Client: The target is a CBS domain-containing protein from Haloarculaceae. What chemical problem does this site pose?

Consultant: It mixes acidic side chains with small nonpolar patches, much of it on loops. A binder has to cover the greasy parts without stranding charges or polar groups away from water. The structures and binding effects we discuss all come from computation, not measurement.

Client: The target sequence is: MSEATVADCMTEPVLTVTADDQALDVAAAMDDQSIKSVVIVDEACQPAGILTSTDYVRMTADGVDPTEATVGEHMVTDIVTTSPDTELSRVASRMRANDISHVPVVDDENRVTGIVSATDLTVHLADD

The starting binder, an 84-residue minibinder, is: SSEELAFVLKKVAAIVKKAEKTKDPKSKRIFLKNNLKSLALRAPPEAAERLKRILEEAGGDAERMLSLLQEYLEELEAAYARSQ

Structure prediction before any mutation:
Amino acid sequence: MSEATVADCMTEPVLTVTADDQALDVAAAMDDQSIKSVVIVDEACQPAGILTSTDYVRMTADGVDPTEATVGEHMVTDIVTTSPDTELSRVASRMRANDISHVPVVDDENRVTGIVSATDLTVHLADD
Amino acid sequence: SSEELAFVLKKVAAIVKKAEKTKDPKSKRIFLKNNLKSLALRAPPEAAERLKRILEEAGGDAERMLSLLQEYLEELEAAYARSQ
């Protein structure tokens, strides 16, 4: 509830990828692992971007060939992050304010440690 | 320390469990490579060195990465049991 934190419900291990990974390969990995988002990271495991299933729908609608595209070419770079100790109510507010459903979770060194989604929040409430 | 060992054990076990359920070889390789790299940046020095060696020895082969990681998991479990 309001006392629960991101660490209590976030997804681990998170699927991270690098910007030069092929969009098709990443989509296949998302499908195989039944996940709806990936975090693109740099060599220090810091967030460079995010790509979601919704972004893949947009890419398809735009005629992007995923066999010739990299995730770096289509990732959303203006990302919002959160920390493991953030209260769930605050991250839910951030999702609403930014019209997003997936928020990468970073540690004190800005390294990706997980992802929290609107679905994770819903599951947490149902299990409460 | 016992706390550091528990941290590494928990993370490695979770990675192995997810990788074993991943059917596609490319998906498994991407998942293992990135999670081992990420964990190595956060792990104590001894664990970080082992994870880097696994990445190097596997040479990008997903099944070899998993096999080496499973061996490490067994070592971690034994070490943790001794620390109790």
């Amino acid at each position: 509830m309001s006392e629960a934190t991101v660490a209590d419900c976030m997804t681990e291990p998170v699927l991270t990828v690098t910007a030069d990974d092929q969009a098709l390969d990443v989509a296949a990995a998302m499908d195989d692992q039944s996940i709806k988002s990936v975090v693109i990271v740099d060599e220090a495991c810091q967030p460079a971007g995010i790509l979601t299933s919704t972004d893949y729908v947009r890419m398809t609608a735009d005629g992007v060939d995923p066999t010739e595209a990299t995730v770096g070419e289509h990732m959303v770079t203006d990302i919002v992050t959160t920390s493991p100790d953030t209260e769930l109510s605050r991250v839910a507010s951030r999702m609403r304010a930014n019209d997003i459903s997936h928020v990468p979770v970073v540690d004190d060194e800005n390294r990706v440690t997980g992802i929290v989604s609107a679905t994770d929040l819903t599951v947490h409430l149902a299990d409460d | 320390s016992s706390e550091e060992l528990a941290f590494v054990l928990k993370k490695v076990a979770a990675i192995v469990k997810k990788a074993e359920k991943t059917k596609d070889p490319k998906s498994k390789r991407i998942f293992l490579k990135n999670n081992l790299k990420s964990l190595a940046l956060r792990a104590p020095p001894e664990a970080a060195e082992r994870l880097k060696r696994i990445l190097e020895e596997a040479g990008g082969d997903a099944e070899r990465m998993l096999s080496l990681l499973q061996e490490y998991l067994e070592e971690l479990e034994a070490a943790y049991a001794r620390s109790q």

Does I30R+N35D raise, lower, or preserve binding to the target?

Consultant: It is predicted to lower it. Both mutations add charge to the binder's second helix, but neither this mutant nor the start has a reliable pose, so contacts cannot say why. The start remains the reference, our best design so far. Residues I name are the binder's unless I assign them to the target.

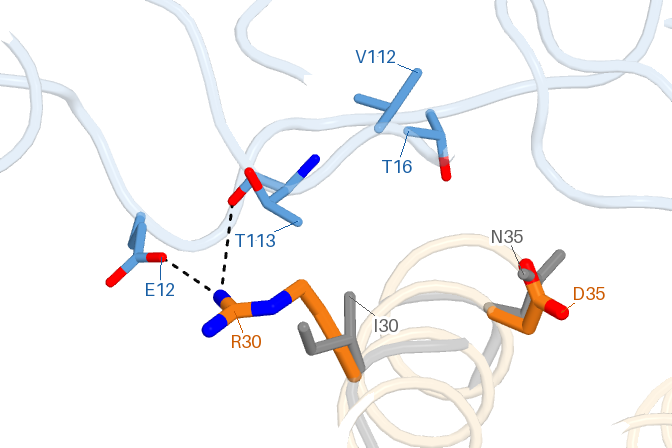
I30R+N35D near target Glu12, Thr16, Val112 and Thr113, with the old binder laid onto the new pose, old side chains gray, new ones orange and target residues blue. In every panel, a dashed line is a polar contact in that particular model; the discussion ignores those that don't recur across predictions.

Client: Consider K18R+K26L+L41A. What happens to binding?

Consultant: Predicted binding falls. The first helix keeps its positive charge, while the second loses a lysine and most of a leucine side chain. The placement stays uncertain, so I cannot single out a cause.

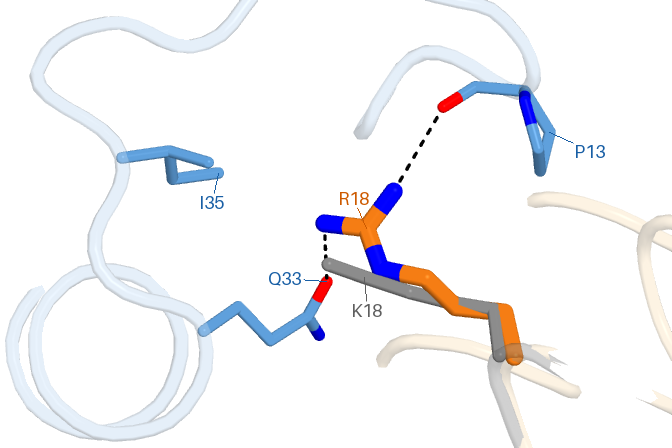
K18R with target Pro13, Gln33 and Ile35.

Client: If we introduce T22I, should we expect the binder to improve?

Consultant: No, expect no meaningful change. Ile22, in the loop between the first two helices, now rests against target Gln33. That contact alone is apparently not enough, and the reference stays.

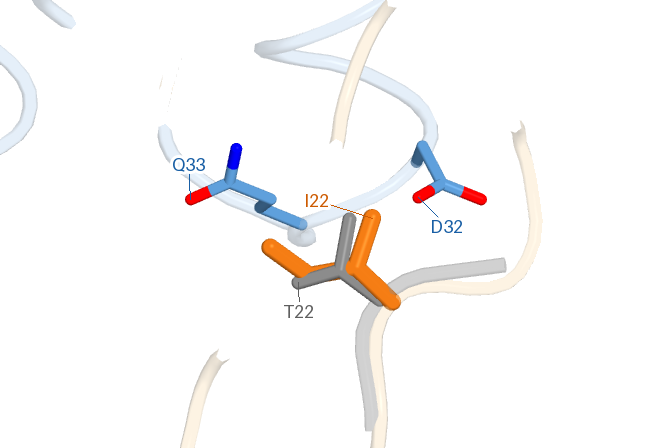
T22I with target Asp32 and Gln33.

Client: Tell me whether K11I+I30L+R42Y raises, lowers, or preserves binding.

Consultant: It lowers it, by prediction. Two positive charges disappear, which might matter beside an acidic surface, but there is no dependable pose to check that against.

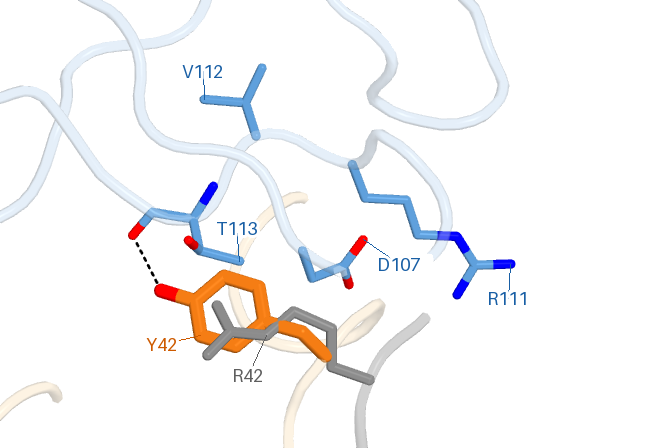
R42Y with target Asp107, Arg111, Val112 and Thr113.

Client: Consider K37N+L41E. Which way does binding go?

Consultant: Down, in the prediction. The second helix loses a positive charge and trades a nonpolar side chain for an acid. That could be unwelcome on this target, though the binding geometry is still unresolved.

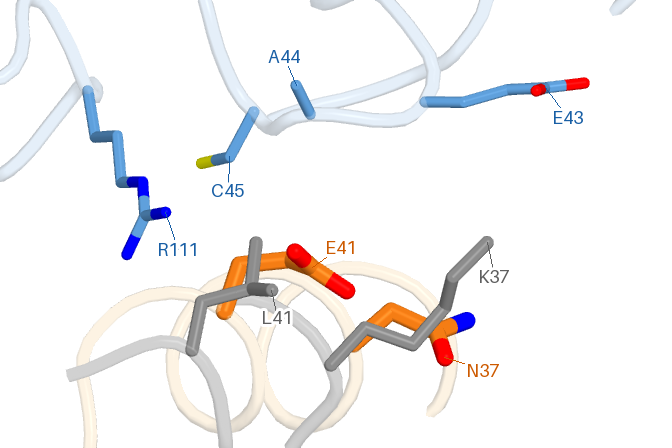
K37N+L41E with target Glu43, Ala44, Cys45 and Arg111.

Client: Should we expect an improvement from T22I+D24L?

Consultant: Yes, a large improvement is expected, and this mutant becomes the reference. A defined pose appears: Ile22 meets target Gln33, while Leu24, in the same loop, lies against target Asp32 and hydrogen-bonds to it through the backbone. Since T22I alone changes little, D24L makes the difference, at least alongside Ile22. Plausibly Asp24 repels the target's aspartate, and leucine removes that repulsion while adding surface to bury.

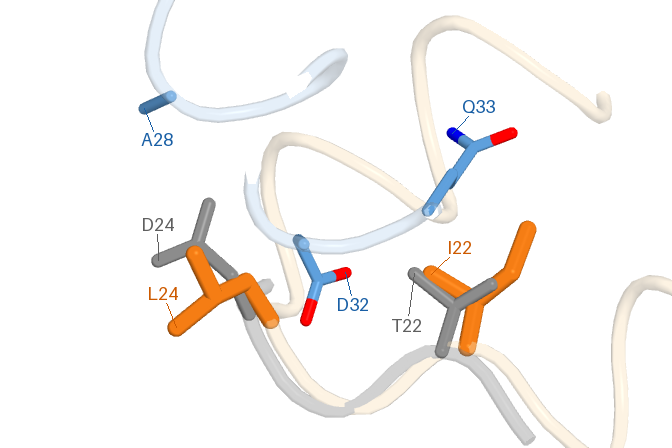
T22I+D24L with target Ala28, Asp32 and Gln33.

Client: Does N34Q raise, lower, or preserve binding?

Consultant: It raises predicted binding and is carried forward. Asn34, on the second helix, touches target Thr16 and hydrogen-bonds to its backbone. Gln34 keeps the contact but bonds to the threonine itself, and Lys37 gains a salt bridge with target Glu43. The extra methylene may let the helix settle where both interactions fit.

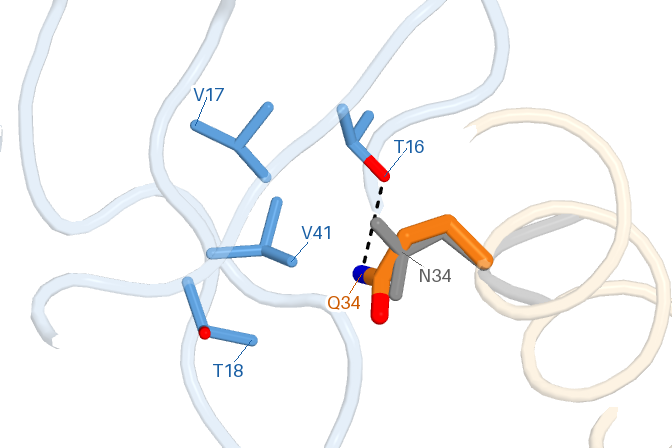
N34Q with target Thr16, Val17, Thr18 and Val41.

Client: Consider E56K. What does it do to binding?

Consultant: It preserves it, as modelled. Position 56, on the third helix, has no lasting contact with the target as either glutamate or lysine. Positive charge away from the interface seems to buy nothing, so Glu56 stays.

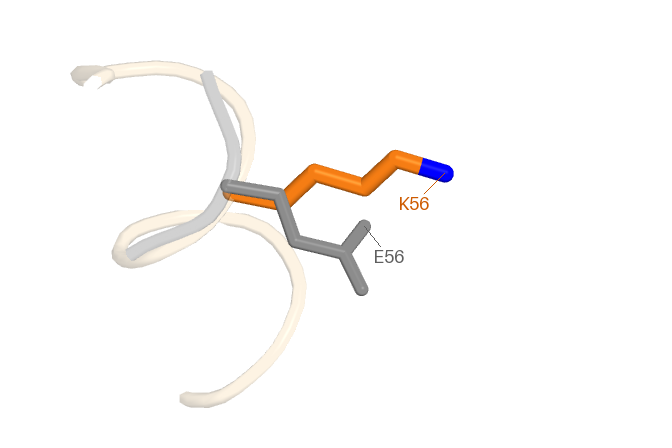
E56K, with no target residue close enough to be drawn.

Client: With K23H, should the binder improve?

Consultant: No, expect about the same. Lys23 and His23 both hydrogen-bond to target Asp32 through the backbone, which probably explains why this swap is tolerated. The reference keeps lysine.

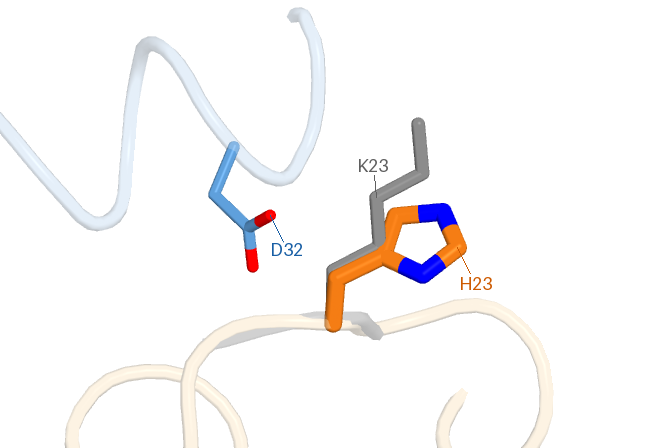
K23H with target Asp32.

Client: Tell me how K23Y+I30F+Q34R affects binding.

Consultant: It is predicted to lower it sharply, and the binder no longer has a trustworthy pose. In the reference, Lys23 bonds to target Asp32, Ile30 only grazes target Leu15, Thr16 and Val17, and Gln34 bonds to target Thr16. All three replacements are bulkier and may crowd the interface, but their effects cannot be separated.

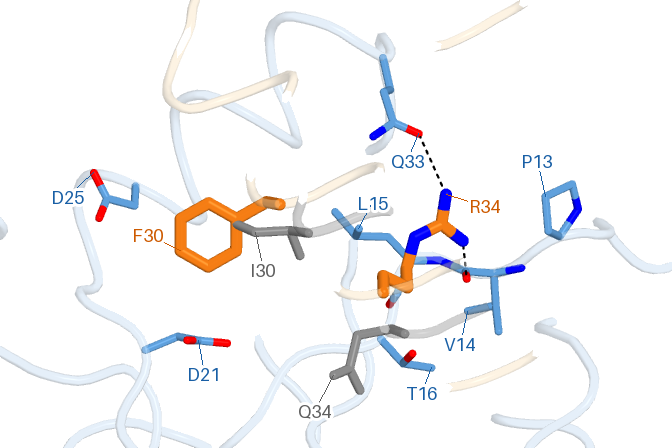
I30F and Q34R with target Pro13, Val14, Leu15, Thr16, Asp21, Asp25 and Gln33.

Client: Consider K18S+I22T+L41D. Is binding raised, lowered, or preserved?

Consultant: Greatly lowered, according to the prediction, with no settled pose. Lys18 only brushes target Gln33, whereas Ile22 sits against it. Leu41 covers target Ala44, Cys45 and Arg111, with a backbone hydrogen bond to that arginine. Aspartate would be a poor substitute on this partly nonpolar patch beside target Glu43, though losing Ile22 may also count.

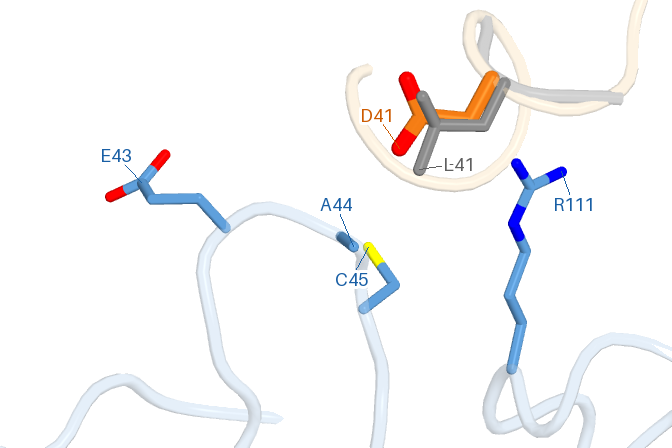
L41D with target Glu43, Ala44, Cys45 and Arg111, the mutant laid onto the earlier design's pose.

Client: If we introduce A14R+K26Q+N35K, should we expect improvement?

Consultant: No, expect a steep decline and an uncertain placement. In the reference, Ala14 fits against target Pro13, Lys26 forms a salt bridge with target Asp25, and Asn35 hydrogen-bonds to the backbone of target Val14. Long cations at 14 and 35 may not fit where short residues approach the target so closely, and glutamine cannot make the salt bridge. Any of these could contribute.

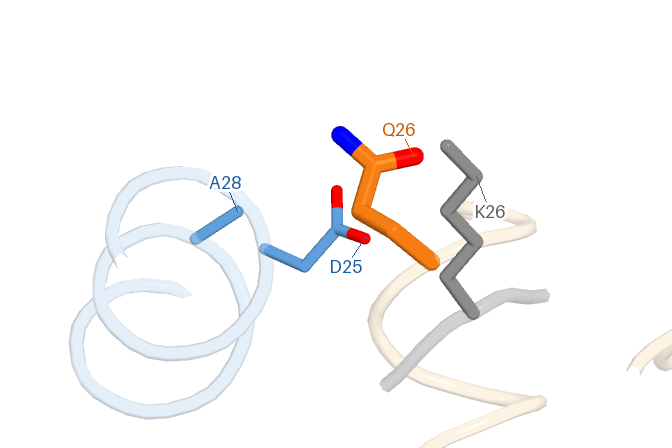
K26Q with target Asp25 and Ala28.

Client: Does I22K+K23M+F31Y raise, lower, or preserve binding?

Consultant: It lowers predicted binding by a wide margin. Lys22 gives up the isoleucine's contact with target Gln33 and just skims target Asp32. Met23 reaches target Gln33, but the backbone bond to target Asp32 is gone. Phe31 spans target Pro13 and Leu15, while Tyr31 keeps only the proline, perhaps because its hydroxyl suits that greasy spot poorly. A new contact between Gln34 and target Val17 does not compensate for these combined changes.

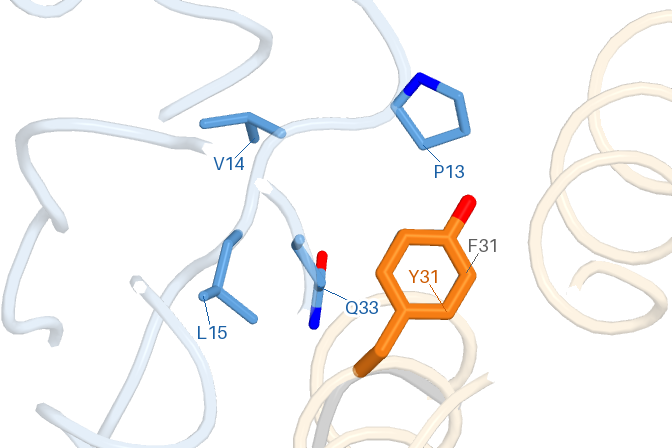
F31Y with target Pro13, Val14, Leu15 and Gln33.

Client: Consider Q34N+E71A. How does binding respond?

Consultant: It is computed to weaken. Asn34 returns to bonding with the backbone of target Thr16, and the salt bridge from Lys37 to target Glu43 disappears. Position 71, on the fourth helix, makes no persistent target contact either way. This mirrors N34Q, so the shorter amide is the likely cause.

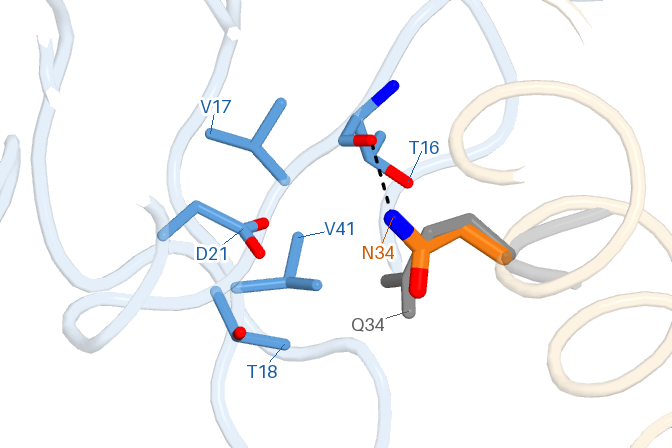
Q34N with target Thr16, Val17, Thr18, Asp21 and Val41.

Client: Would I15V+R29Q+L51F be expected to improve the binder?

Consultant: Yes, improvement is expected, and it becomes the reference. Val15 touches target Pro13 as Ile15 does, while positions 29 and 51, on the second and third helices, stay out of steady contact. Elsewhere, Arg42 gains a hydrogen bond to target Thr113 and Lys26 loses its salt bridge to target Asp25. The helices may sit a little differently, but the contacts do not reveal which mutation helps.

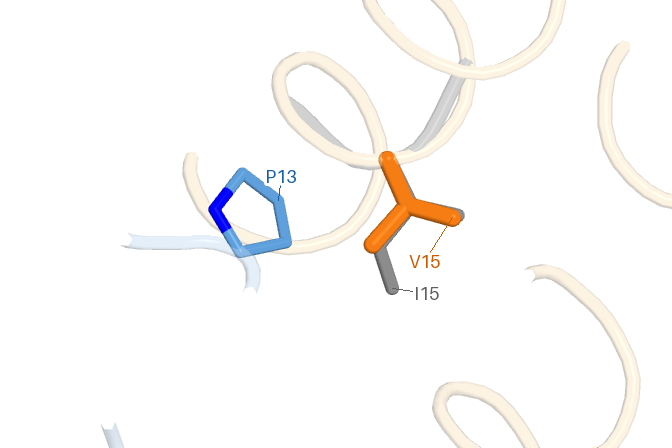
I15V with target Pro13.

Client: Tell me whether A14P+L41I+R42Q raises, lowers, or preserves binding.

Consultant: It is predicted to lower it severely. Pro14 still meets target Pro13, and Ile41 covers the same target residues as leucine. Gln42, however, loses the arginine's salt bridge to target Asp107 and hydrogen bond to target Thr113, keeping only a faint touch on target Arg111. Lys11 also loses its salt bridge to target Glu12, and Leu24 its contact with target Ala28. Removing the arginine is a plausible cause, but proline may also distort the first helix.

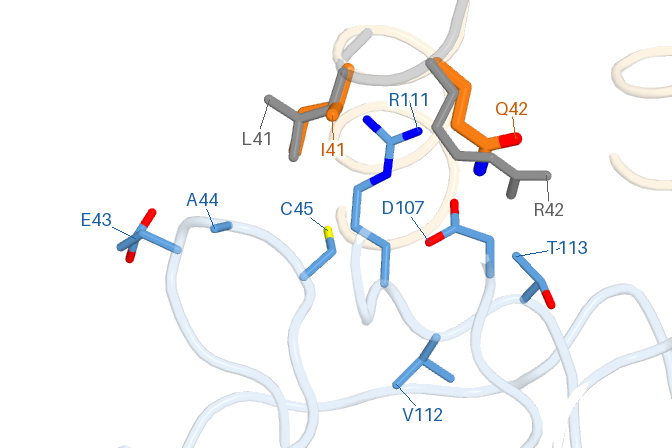
L41I and R42Q with target Glu43, Ala44, Cys45, Asp107, Arg111, Val112 and Thr113.

Client: Which design comes out best overall?

Consultant: The one carrying I15V+T22I+D24L+R29Q+N34Q+L51F. Its predicted binding is far better than the start's, and its interface is modelled with confidence. Its sequence is: SSEELAFVLKKVAAVVKKAEKIKLPKSKQIFLKQNLKSLALRAPPEAAERFKRILEEAGGDAERMLSLLQEYLEELEAAYARSQ

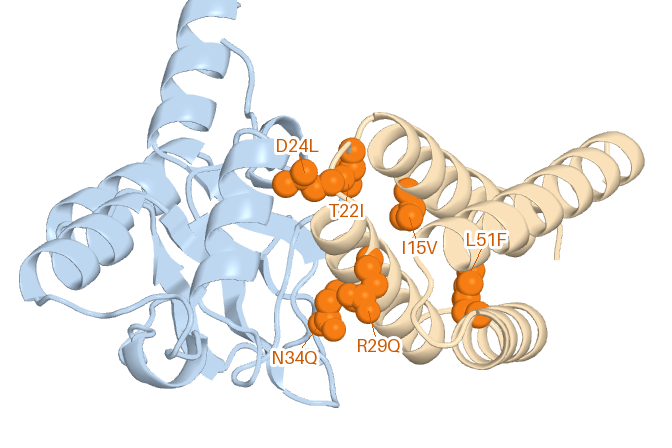
The whole final complex, with the target pale blue, the binder pale orange and side chains that differ from the start as orange spheres.

Client: What does this target want from a binder?

Consultant: The predictions favor nonpolar Ile22 and Leu24 in the loop facing target Ala28, Asp32 and Gln33. Target Asp32 takes backbone hydrogen bonds from positions 23 and 24, and lysine or histidine serves at 23. Nearby, little Ser27 bonds to target Asp32 and Gln33, and Lys26 lies against target Asp25.

Around target Pro13 and Leu15, they favor compact Ala14 and Val15 with the plain aromatic ring of Phe31. Neutral amides suit the adjoining stretch: glutamine rather than asparagine at 34 for target Thr16, and Asn35 for the backbone of target Val14. Leu41 covers target Ala44, Cys45 and Arg111. Positive charge appears useful where it has a partner, as with Lys11 at target Glu12 and Arg42 at target Asp107 and Thr113.

They argue against an acid at 24 and, less certainly because these mutations come in groups, against acids at 41, long cations at 14, 34 and 35, proline in the first helix, and giving up Ile22, Phe31 or Arg42.